Q: What surface of the target does the binder cover?

A: A patch of strands and neighbouring loops, mixing charged and nonpolar side chains, on dTDP-4-amino-4,6-dideoxy-D-galactose acyltransferase from Paenibacillus. Every structure and effect described here is predicted, and none rests on measurement.

Q: The target sequence is: MLRLLHWDSIFFAMNMAEVSTTSPVTSSYFQHVIEKNQLDFIQALCKIDDITTIHFLENENFHLADTKVTFETRIDTNAQNKSSLVLATEHDFPVLQNMMTGLFKDSRYSCYPHIFNFEKVDELYKLWVKKSITGAFDDYCLVIKLNGEIIGFVTIKENLINRKARIGLLGIDLKHQNNGMGTKLLTELKVFLESRPIEQLVVSTQGRNYNALNLYIKCGYRIQKMESWYYWTRVLINARS

The starting minibinder, 75 residues long, is: MRELSPAELKVLARIVARYYVSIVLGLGLDEPIGPDMTELQAQVLARVNKDGTYDEELLREIAKEWIRKNMPGRI

Folding the sequences together gives this model.
Amino acid sequence: MLRLLHWDSIFFAMNMAEVSTTSPVTSSYFQHVIEKNQLDFIQALCKIDDITTIHFLENENFHLADTKVTFETRIDTNAQNKSSLVLATEHDFPVLQNMMTGLFKDSRYSCYPHIFNFEKVDELYKLWVKKSITGAFDDYCLVIKLNGEIIGFVTIKENLINRKARIGLLGIDLKHQNNGMGTKLLTELKVFLESRPIEQLVVSTQGRNYNALNLYIKCGYRIQKMESWYYWTRVLINARS
Amino acid sequence: MRELSPAELKVLARIVARYYVSIVLGLGLDEPIGPDMTELQAQVLARVNKDGTYDEELLREIAKEWIRKNMPGRI
């Protein structure tokens, strides 16, 4: 089953869809929807061990684009410690915007410049943070400061049903990377969440983002699941002929 | 119990508003709701105590009324 991505299509100026389920979907259904909607791009996310779905996508000319690794860690209630992280406000966005230029070079979008314009990808992530500062996308954004200067951020969405929090975006200013600041940000985030009704923290990153993978492992996170991104594109298919 | 700052209370009101609309609609919490929720967030903020506690049944009913107004036919 294909779902149209209306917002993404306007944002990237192409006709985009995603696979929501392959069962009971046929090849003729896919071809019909592709032509009816003049699709340029289709994304699919499936578990790495879902061999039936993977084979179906490959037979429909999807190609492996990236791996998504999801990590989890436990949060134990402890109101005794106070986090050094501060809620971002709209006043903070100009500094965050400048910090973010080129920060997510390992994203599933940024590594495919023939599909995704680099400036639009930077804008996508800046909009994510901007909207999260006011709760319009993620629920809030926290910042970490060094000597009064913002040096990093994290966006959070909370799920009150299952008492989980999810990191949306996490970034450290390039000038402060490899100085233990990512570890400090995650440590202070855990302290922040210990005073909230949250028992688990979840985060995803791309399998090509070795720095993020190693950061979460070093901080004691456990792998929850691995998934694969598959892309279908009209342009790449035509260029192969 | 500690008092939450005004900024913390605003964040809590966003989370609670989204939560109750999602459960009334039977949506996952990552599923988009659609309509602007600023009015509902303000109503929730007015009914959250300084320590972050609130009346769950009251907020559920407020969410239902908001859904009837902004998403007619969904409940």

What do A7V and L12H, both in the binder's first helix, do together?

A: The starting design cannot be placed reliably on the target, so the old contacts are unknown. The mutant comes out far ahead in the prediction and becomes the reference, the design to build on and compare against. Val7 rests against target Leu87, and His12 hydrogen-bonds to target Arg196. Either could help seat the helix, but their contributions are not separated.

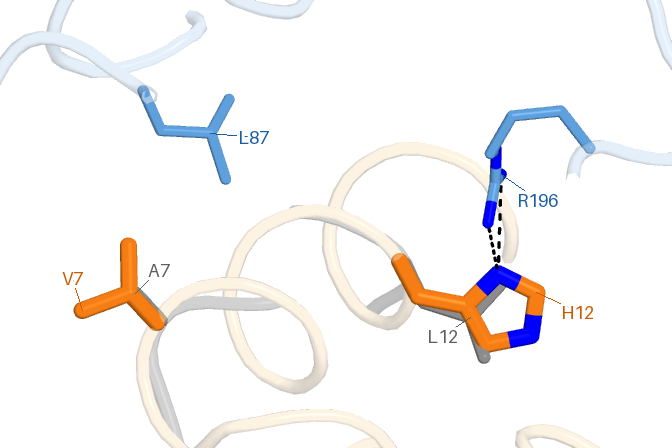
A7V and L12H with target Leu87 and Arg196; old side chains are gray, new ones orange and target residues blue. Throughout, dashed lines are the polar contacts of just the one model drawn; only those that persist from model to model count as bonds in the text.

Q: What about L29D, in a binder loop?

A: Leu29 lies against target Asn159 and makes a backbone hydrogen bond to target Lys157. The substitution is a predicted gain and joins the reference. Asp29 hydrogen-bonds to target Asn159 and Asn162 and forms a salt bridge with Lys164, while a close approach between the positive charges of binder Arg18 and target Lys157 disappears. An acid probably suits this polar, lysine-bearing patch better than leucine does.

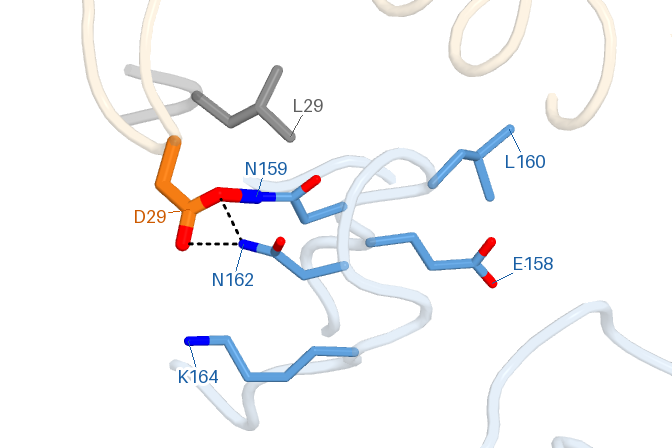
L29D with target Asn159, Asn162 and Lys164.

Q: And T38S, in the second helix?

A: Thr38 has no lasting contact with the target. The change is predicted to be neutral, so the reference stands. Serine finds no partner either.

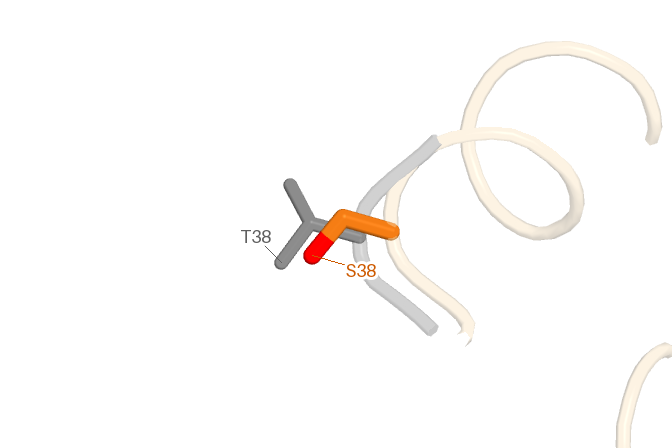
T38S, with no target residue near enough to draw.

Q: How does R14S fare together with D29T?

A: Arg14, in the first helix, hydrogen-bonds to the backbone of target Thr134 and Asp139 and touches Gly135; Asp29 engages target Asn159, Asn162 and Lys164. The pair brings a large predicted loss and is dropped. Ser14 only grazes Gly135, Thr29 keeps just Asn159, and binder Arg18 again nears target Lys157. Lost polar bonds are the likely cost, though neither substitution can be blamed alone.

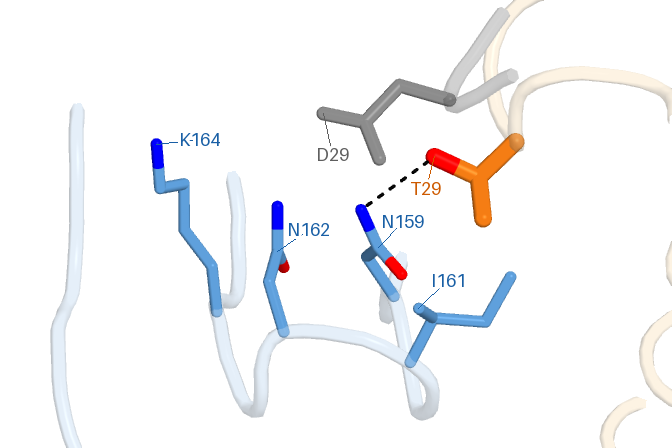
D29T with target Asn159, Asn162 and Lys164.

Q: What does S5N do?

A: Ser5, in the binder's opening loop, makes no consistent target contact. The mutant comes out level in the prediction and is not kept. Asparagine also stays clear of the target.

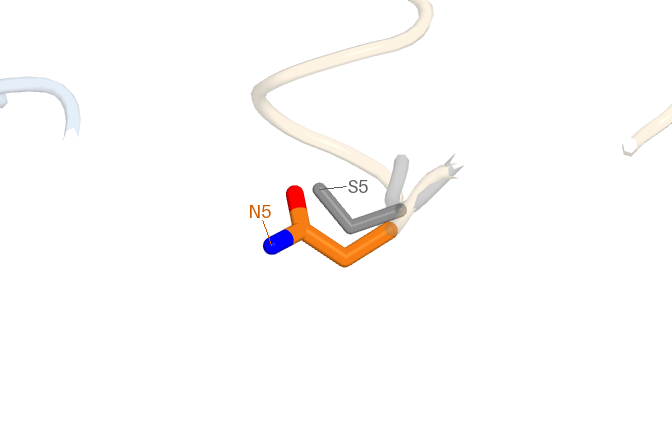
S5N, with no target residue close enough to show.

Q: What about Y19N, in the first helix?

A: Tyr19 lies against target Leu160 and Ile161. This mutant is expected to be a much stronger binder and becomes the reference. Asn19 hydrogen-bonds to the backbone of target Glu158 and Leu160 and nestles against Asn159 and Ile161. Binder Tyr20 now reaches Ile161, and binder Arg18 leans on target Lys157 despite their like charges. Binder Val7 and Glu8 ease away from target Leu87, as Arg14 does from target Gly135. The short amide probably satisfies exposed backbone groups that the bulky ring cannot.

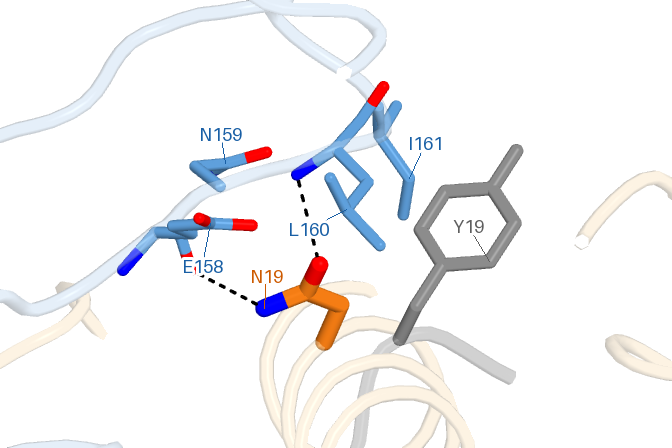
Y19N with target Glu158, Asn159, Leu160 and Ile161.

Q: And I15Y, one helical turn earlier?

A: Ile15 sits among target Asp139, Tyr140, Glu158 and Leu160. The predicted effect is strongly negative, so isoleucine stays. Tyr15 meets target Glu158 and Asn159, and the binder shifts, breaking the hydrogen bonds from its His12, Arg14 and Asn19 to target Arg196, Thr134 and Glu158, respectively. New contacts, including one from Arg14 to target Ile133, apparently do not compensate. The ring seems too large for the space.

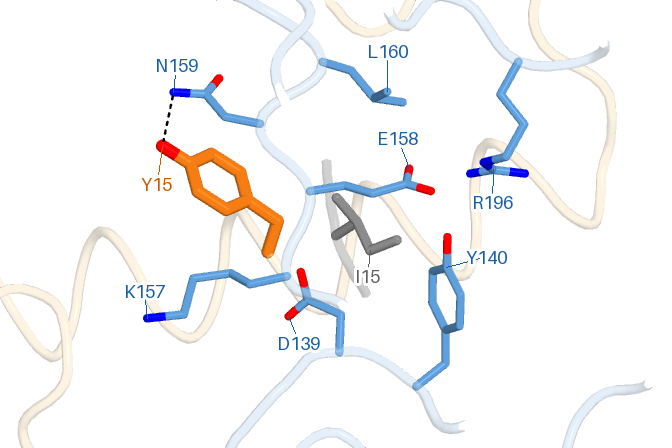
I15Y with target Asp139, Tyr140, Glu158, Asn159 and Leu160.

Q: What happens with R14Q?

A: Arg14 bonds to the target backbone at Thr134 and Asp139. The prediction is essentially unchanged, and so the reference stays. Gln14 retains the Thr134 bond, suggesting that a long polar side chain suffices here without a positive charge.

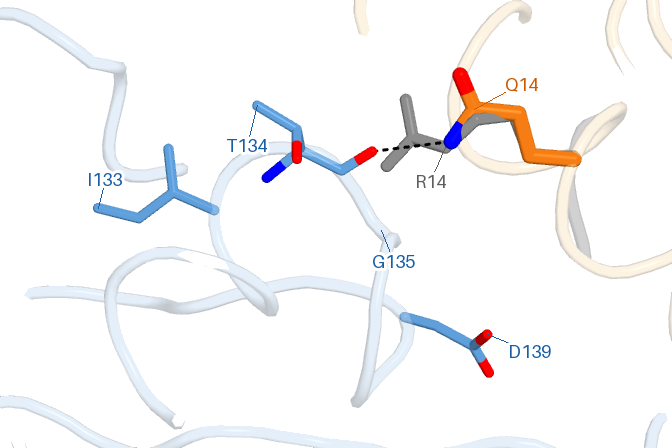
R14Q with target Thr134 and Asp139.

Q: How about H12W?

A: His12 hydrogen-bonds to target Arg196. The substitution is predicted to be deleterious and is set aside. Trp12 trades that bond for contact with target Leu160 and Pro197, while binder Asn19 and Tyr20 lose their hold on target Ile161. Extra nonpolar bulk seems a poor exchange for a compact hydrogen-bonding partner.

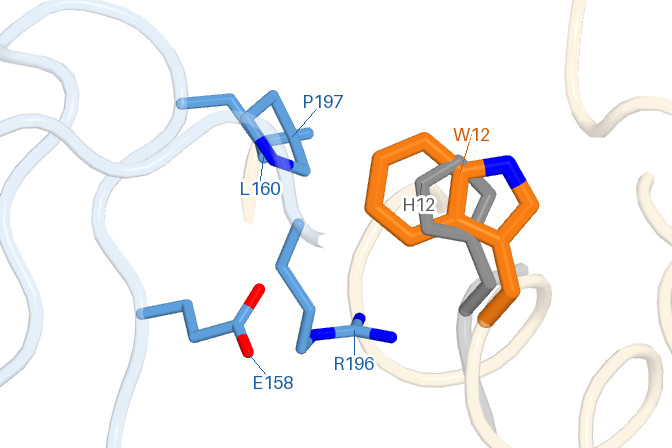
H12W with target Leu160, Arg196 and Pro197.

Q: What does I15G do?

A: Ile15 fills the space between target Asp139, Tyr140, Glu158 and Leu160. The mutant comes out behind in the prediction and is discarded. Gly15 merely brushes Asp139, although binder Arg14 gains contacts around target Thr134. Glycine probably leaves a gap and may loosen the helix. Taken with tyrosine, this points to a site for a medium-sized nonpolar side chain.

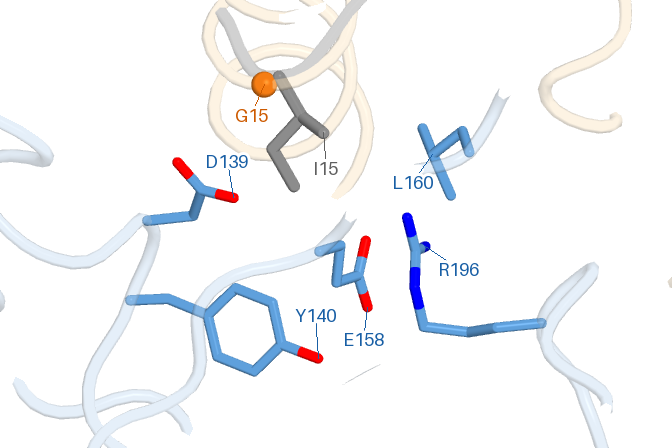
I15G with target Asp139, Tyr140, Glu158 and Leu160.

Q: And V7T?

A: In this reference, Val7 only skims target Leu87. There is no predicted gain or loss, and valine stays. Threonine, similar in shape, makes the same glancing contact.

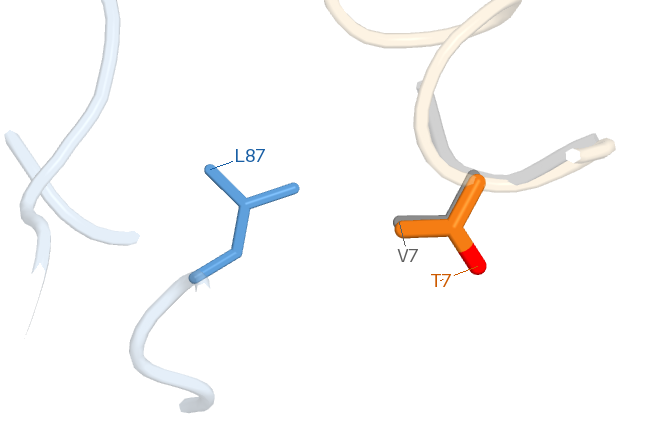
V7T with target Leu87.

Q: What about R2I, in the opening loop?

A: Arg2 has a faint contact with target Ser195. The predicted effect is neutral, and the substitution is not adopted. Ile2 settles against target Ala79 instead, apparently an even exchange at the interface's edge.

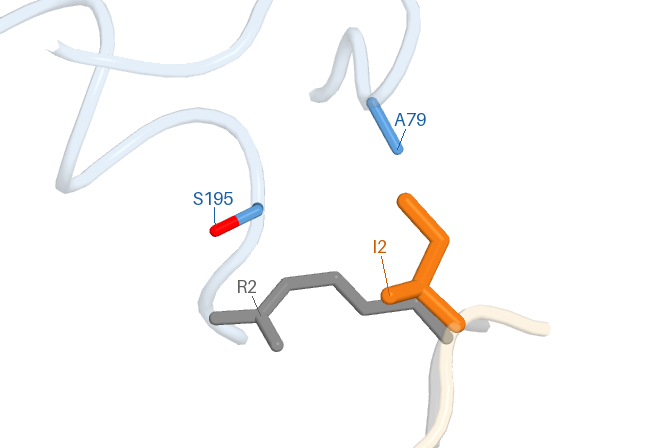
R2I with target Ala79 and Ser195.

Q: And M1R, next to it?

A: Met1 has no stable partner on the target. The mutant is expected to bind about as well as the reference, which is retained. Arg1 is likewise unengaged.

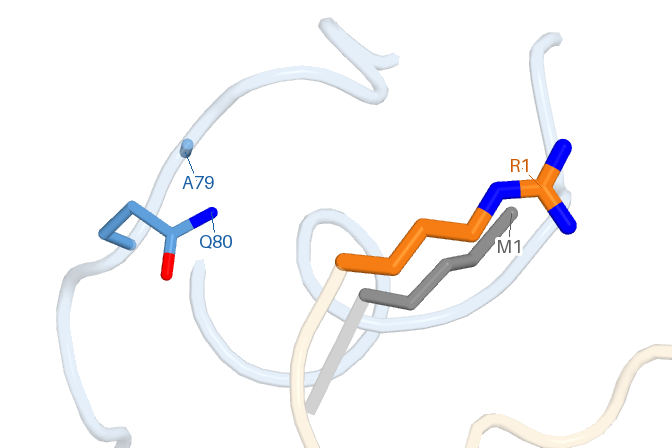
M1R with target Ala79 and Gln80.

Q: How do Y20L and I23W fare together?

A: Tyr20 and Ile23, in the first helix, both touch target Ile161. The pair ties with the reference in the prediction and is not carried forward. Leu20 loses the contact, while Trp23 maintains it. The substitutions could each be harmless or could offset one another.

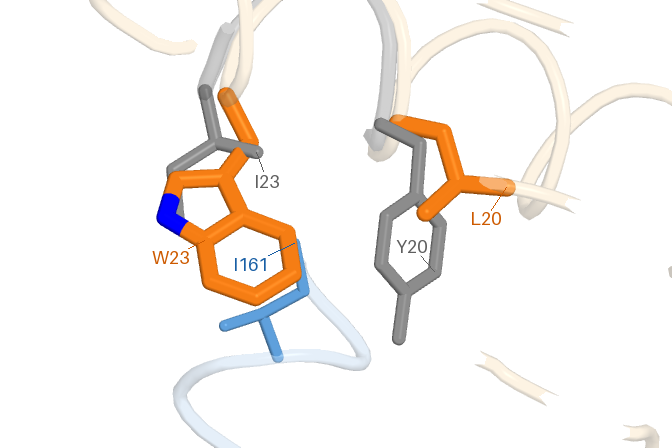
Y20L and I23W with target Ile161.

Q: What happens with V7Q?

A: Val7 is just within reach of target Leu87. Glutamine is predicted to be neutral, leaving the reference as it is. It lies more fully against Leu87, but that contact seems to add little.

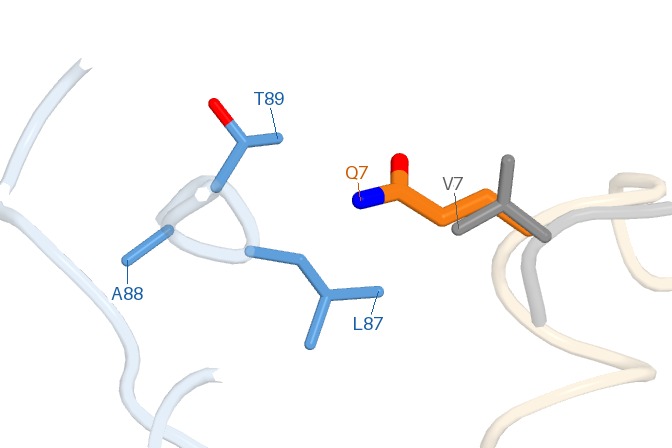
V7Q with target Leu87, Ala88 and Thr89.

Q: And V7R?

A: Replacing valine's same light touch on target Leu87 again leaves the prediction level, and valine remains. Arg7 rests on Leu87 and hydrogen-bonds to the target backbone there and at Ala88. The contacts do not explain why this brings no benefit.

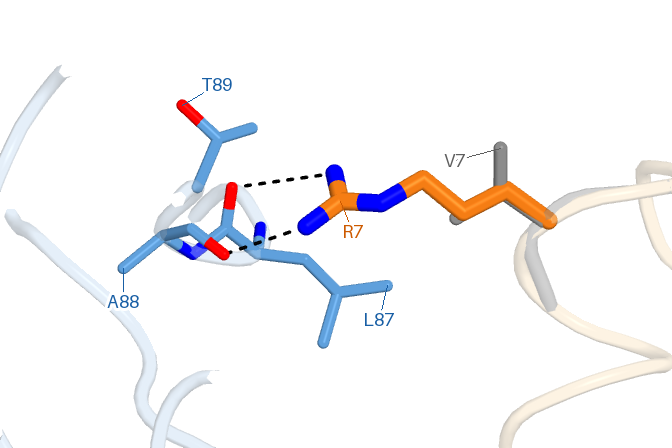
V7R with target Leu87, Ala88 and Thr89.

Q: What does D29H do?

A: In the current reference, Asp29 makes a backbone hydrogen bond to target Lys157 and both touches and hydrogen-bonds to Asn159. The mutant is expected to be a weaker binder, so aspartate stays. His29 lies along target Lys157, Glu158 and Asn159 without those bonds, and binder Asn19 and Tyr20 lose contact with target Ile161. As the comparison with leucine suggests, a small acid probably suits this spot better than a larger, mostly uncharged group.

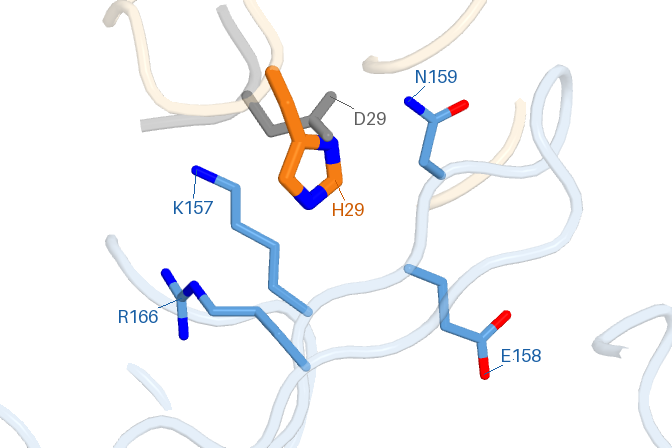
D29H with target Lys157, Glu158 and Asn159.

Q: How about R18D, in the first helix?

A: Arg18 forms a salt bridge with target Asp139, bonds to the backbone of Glu158 and lies against the like-charged Lys157. Reversing the charge is a predicted loss, and arginine is kept. Asp18 pairs with Lys157 but sits near the negative Asp139, while binder Asp29 and Asp30 lose their bonds to Lys157. The new acid is probably repelled by Asp139 and competes with the binder's own loop for the lysine.

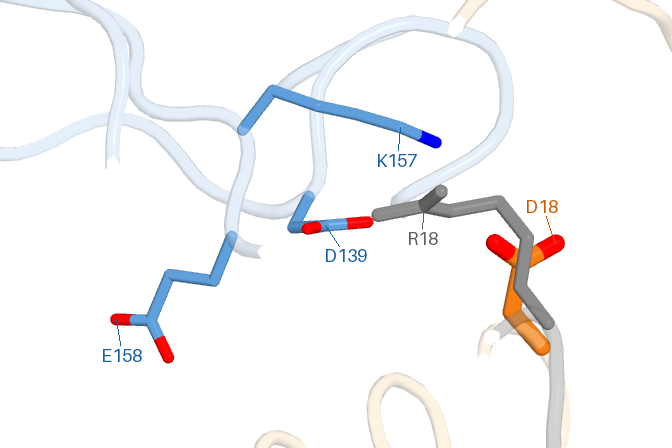
R18D with target Asp139, Lys157 and Glu158.

Q: Which design ranks highest overall?

A: The one carrying A7V, L12H, Y19N and L29D. It comes out far ahead of the start in the prediction, with a confidently modelled interface.

Its sequence is: MRELSPVELKVHARIVARNYVSIVLGLGDDEPIGPDMTELQAQVLARVNKDGTYDEELLREIAKEWIRKNMPGRI

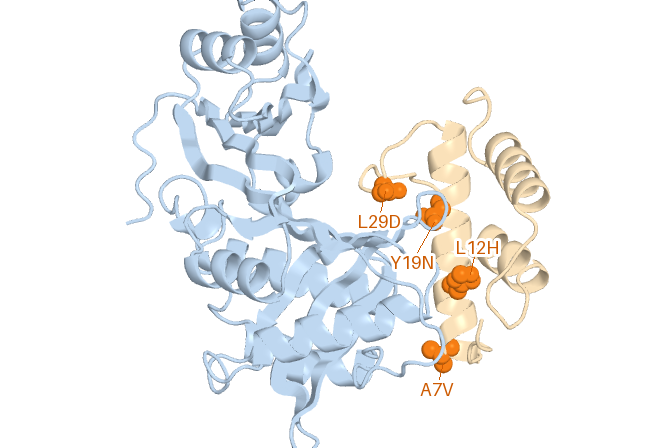
The whole final complex, with the target pale blue, the binder pale orange and side chains that differ from the start as orange spheres.

Q: So what does this target want from a binder?

A: The predictions favor a helix and loop that engage the target from Lys157 to Ile161, backbone included. On the helix, they favor a medium-sized nonpolar residue at position 15, beside target Tyr140 and Leu160, and asparagine at 19 to bond with the target backbone. They also prefer arginine at 18 to pair with target Asp139, and histidine at 12 to reach target Arg196. Either arginine or glutamine serves at 14.

In the loop, the preference is for aspartate at 29 against target Asn159. Binder Asp30 pairs with target Lys157 and Arg166, Val11 meets target Tyr140, and Tyr20 and Ile23 cover target Ile161, though none of these is varied alone. Binder positions 1, 2, 5, 7 and 38 appear indifferent to the single substitutions tried.

The predictions disfavor overfilling or emptying position 15, placing tryptophan at 12 or tyrosine at 19, reversing the charge at 18, and giving up the acid at 29.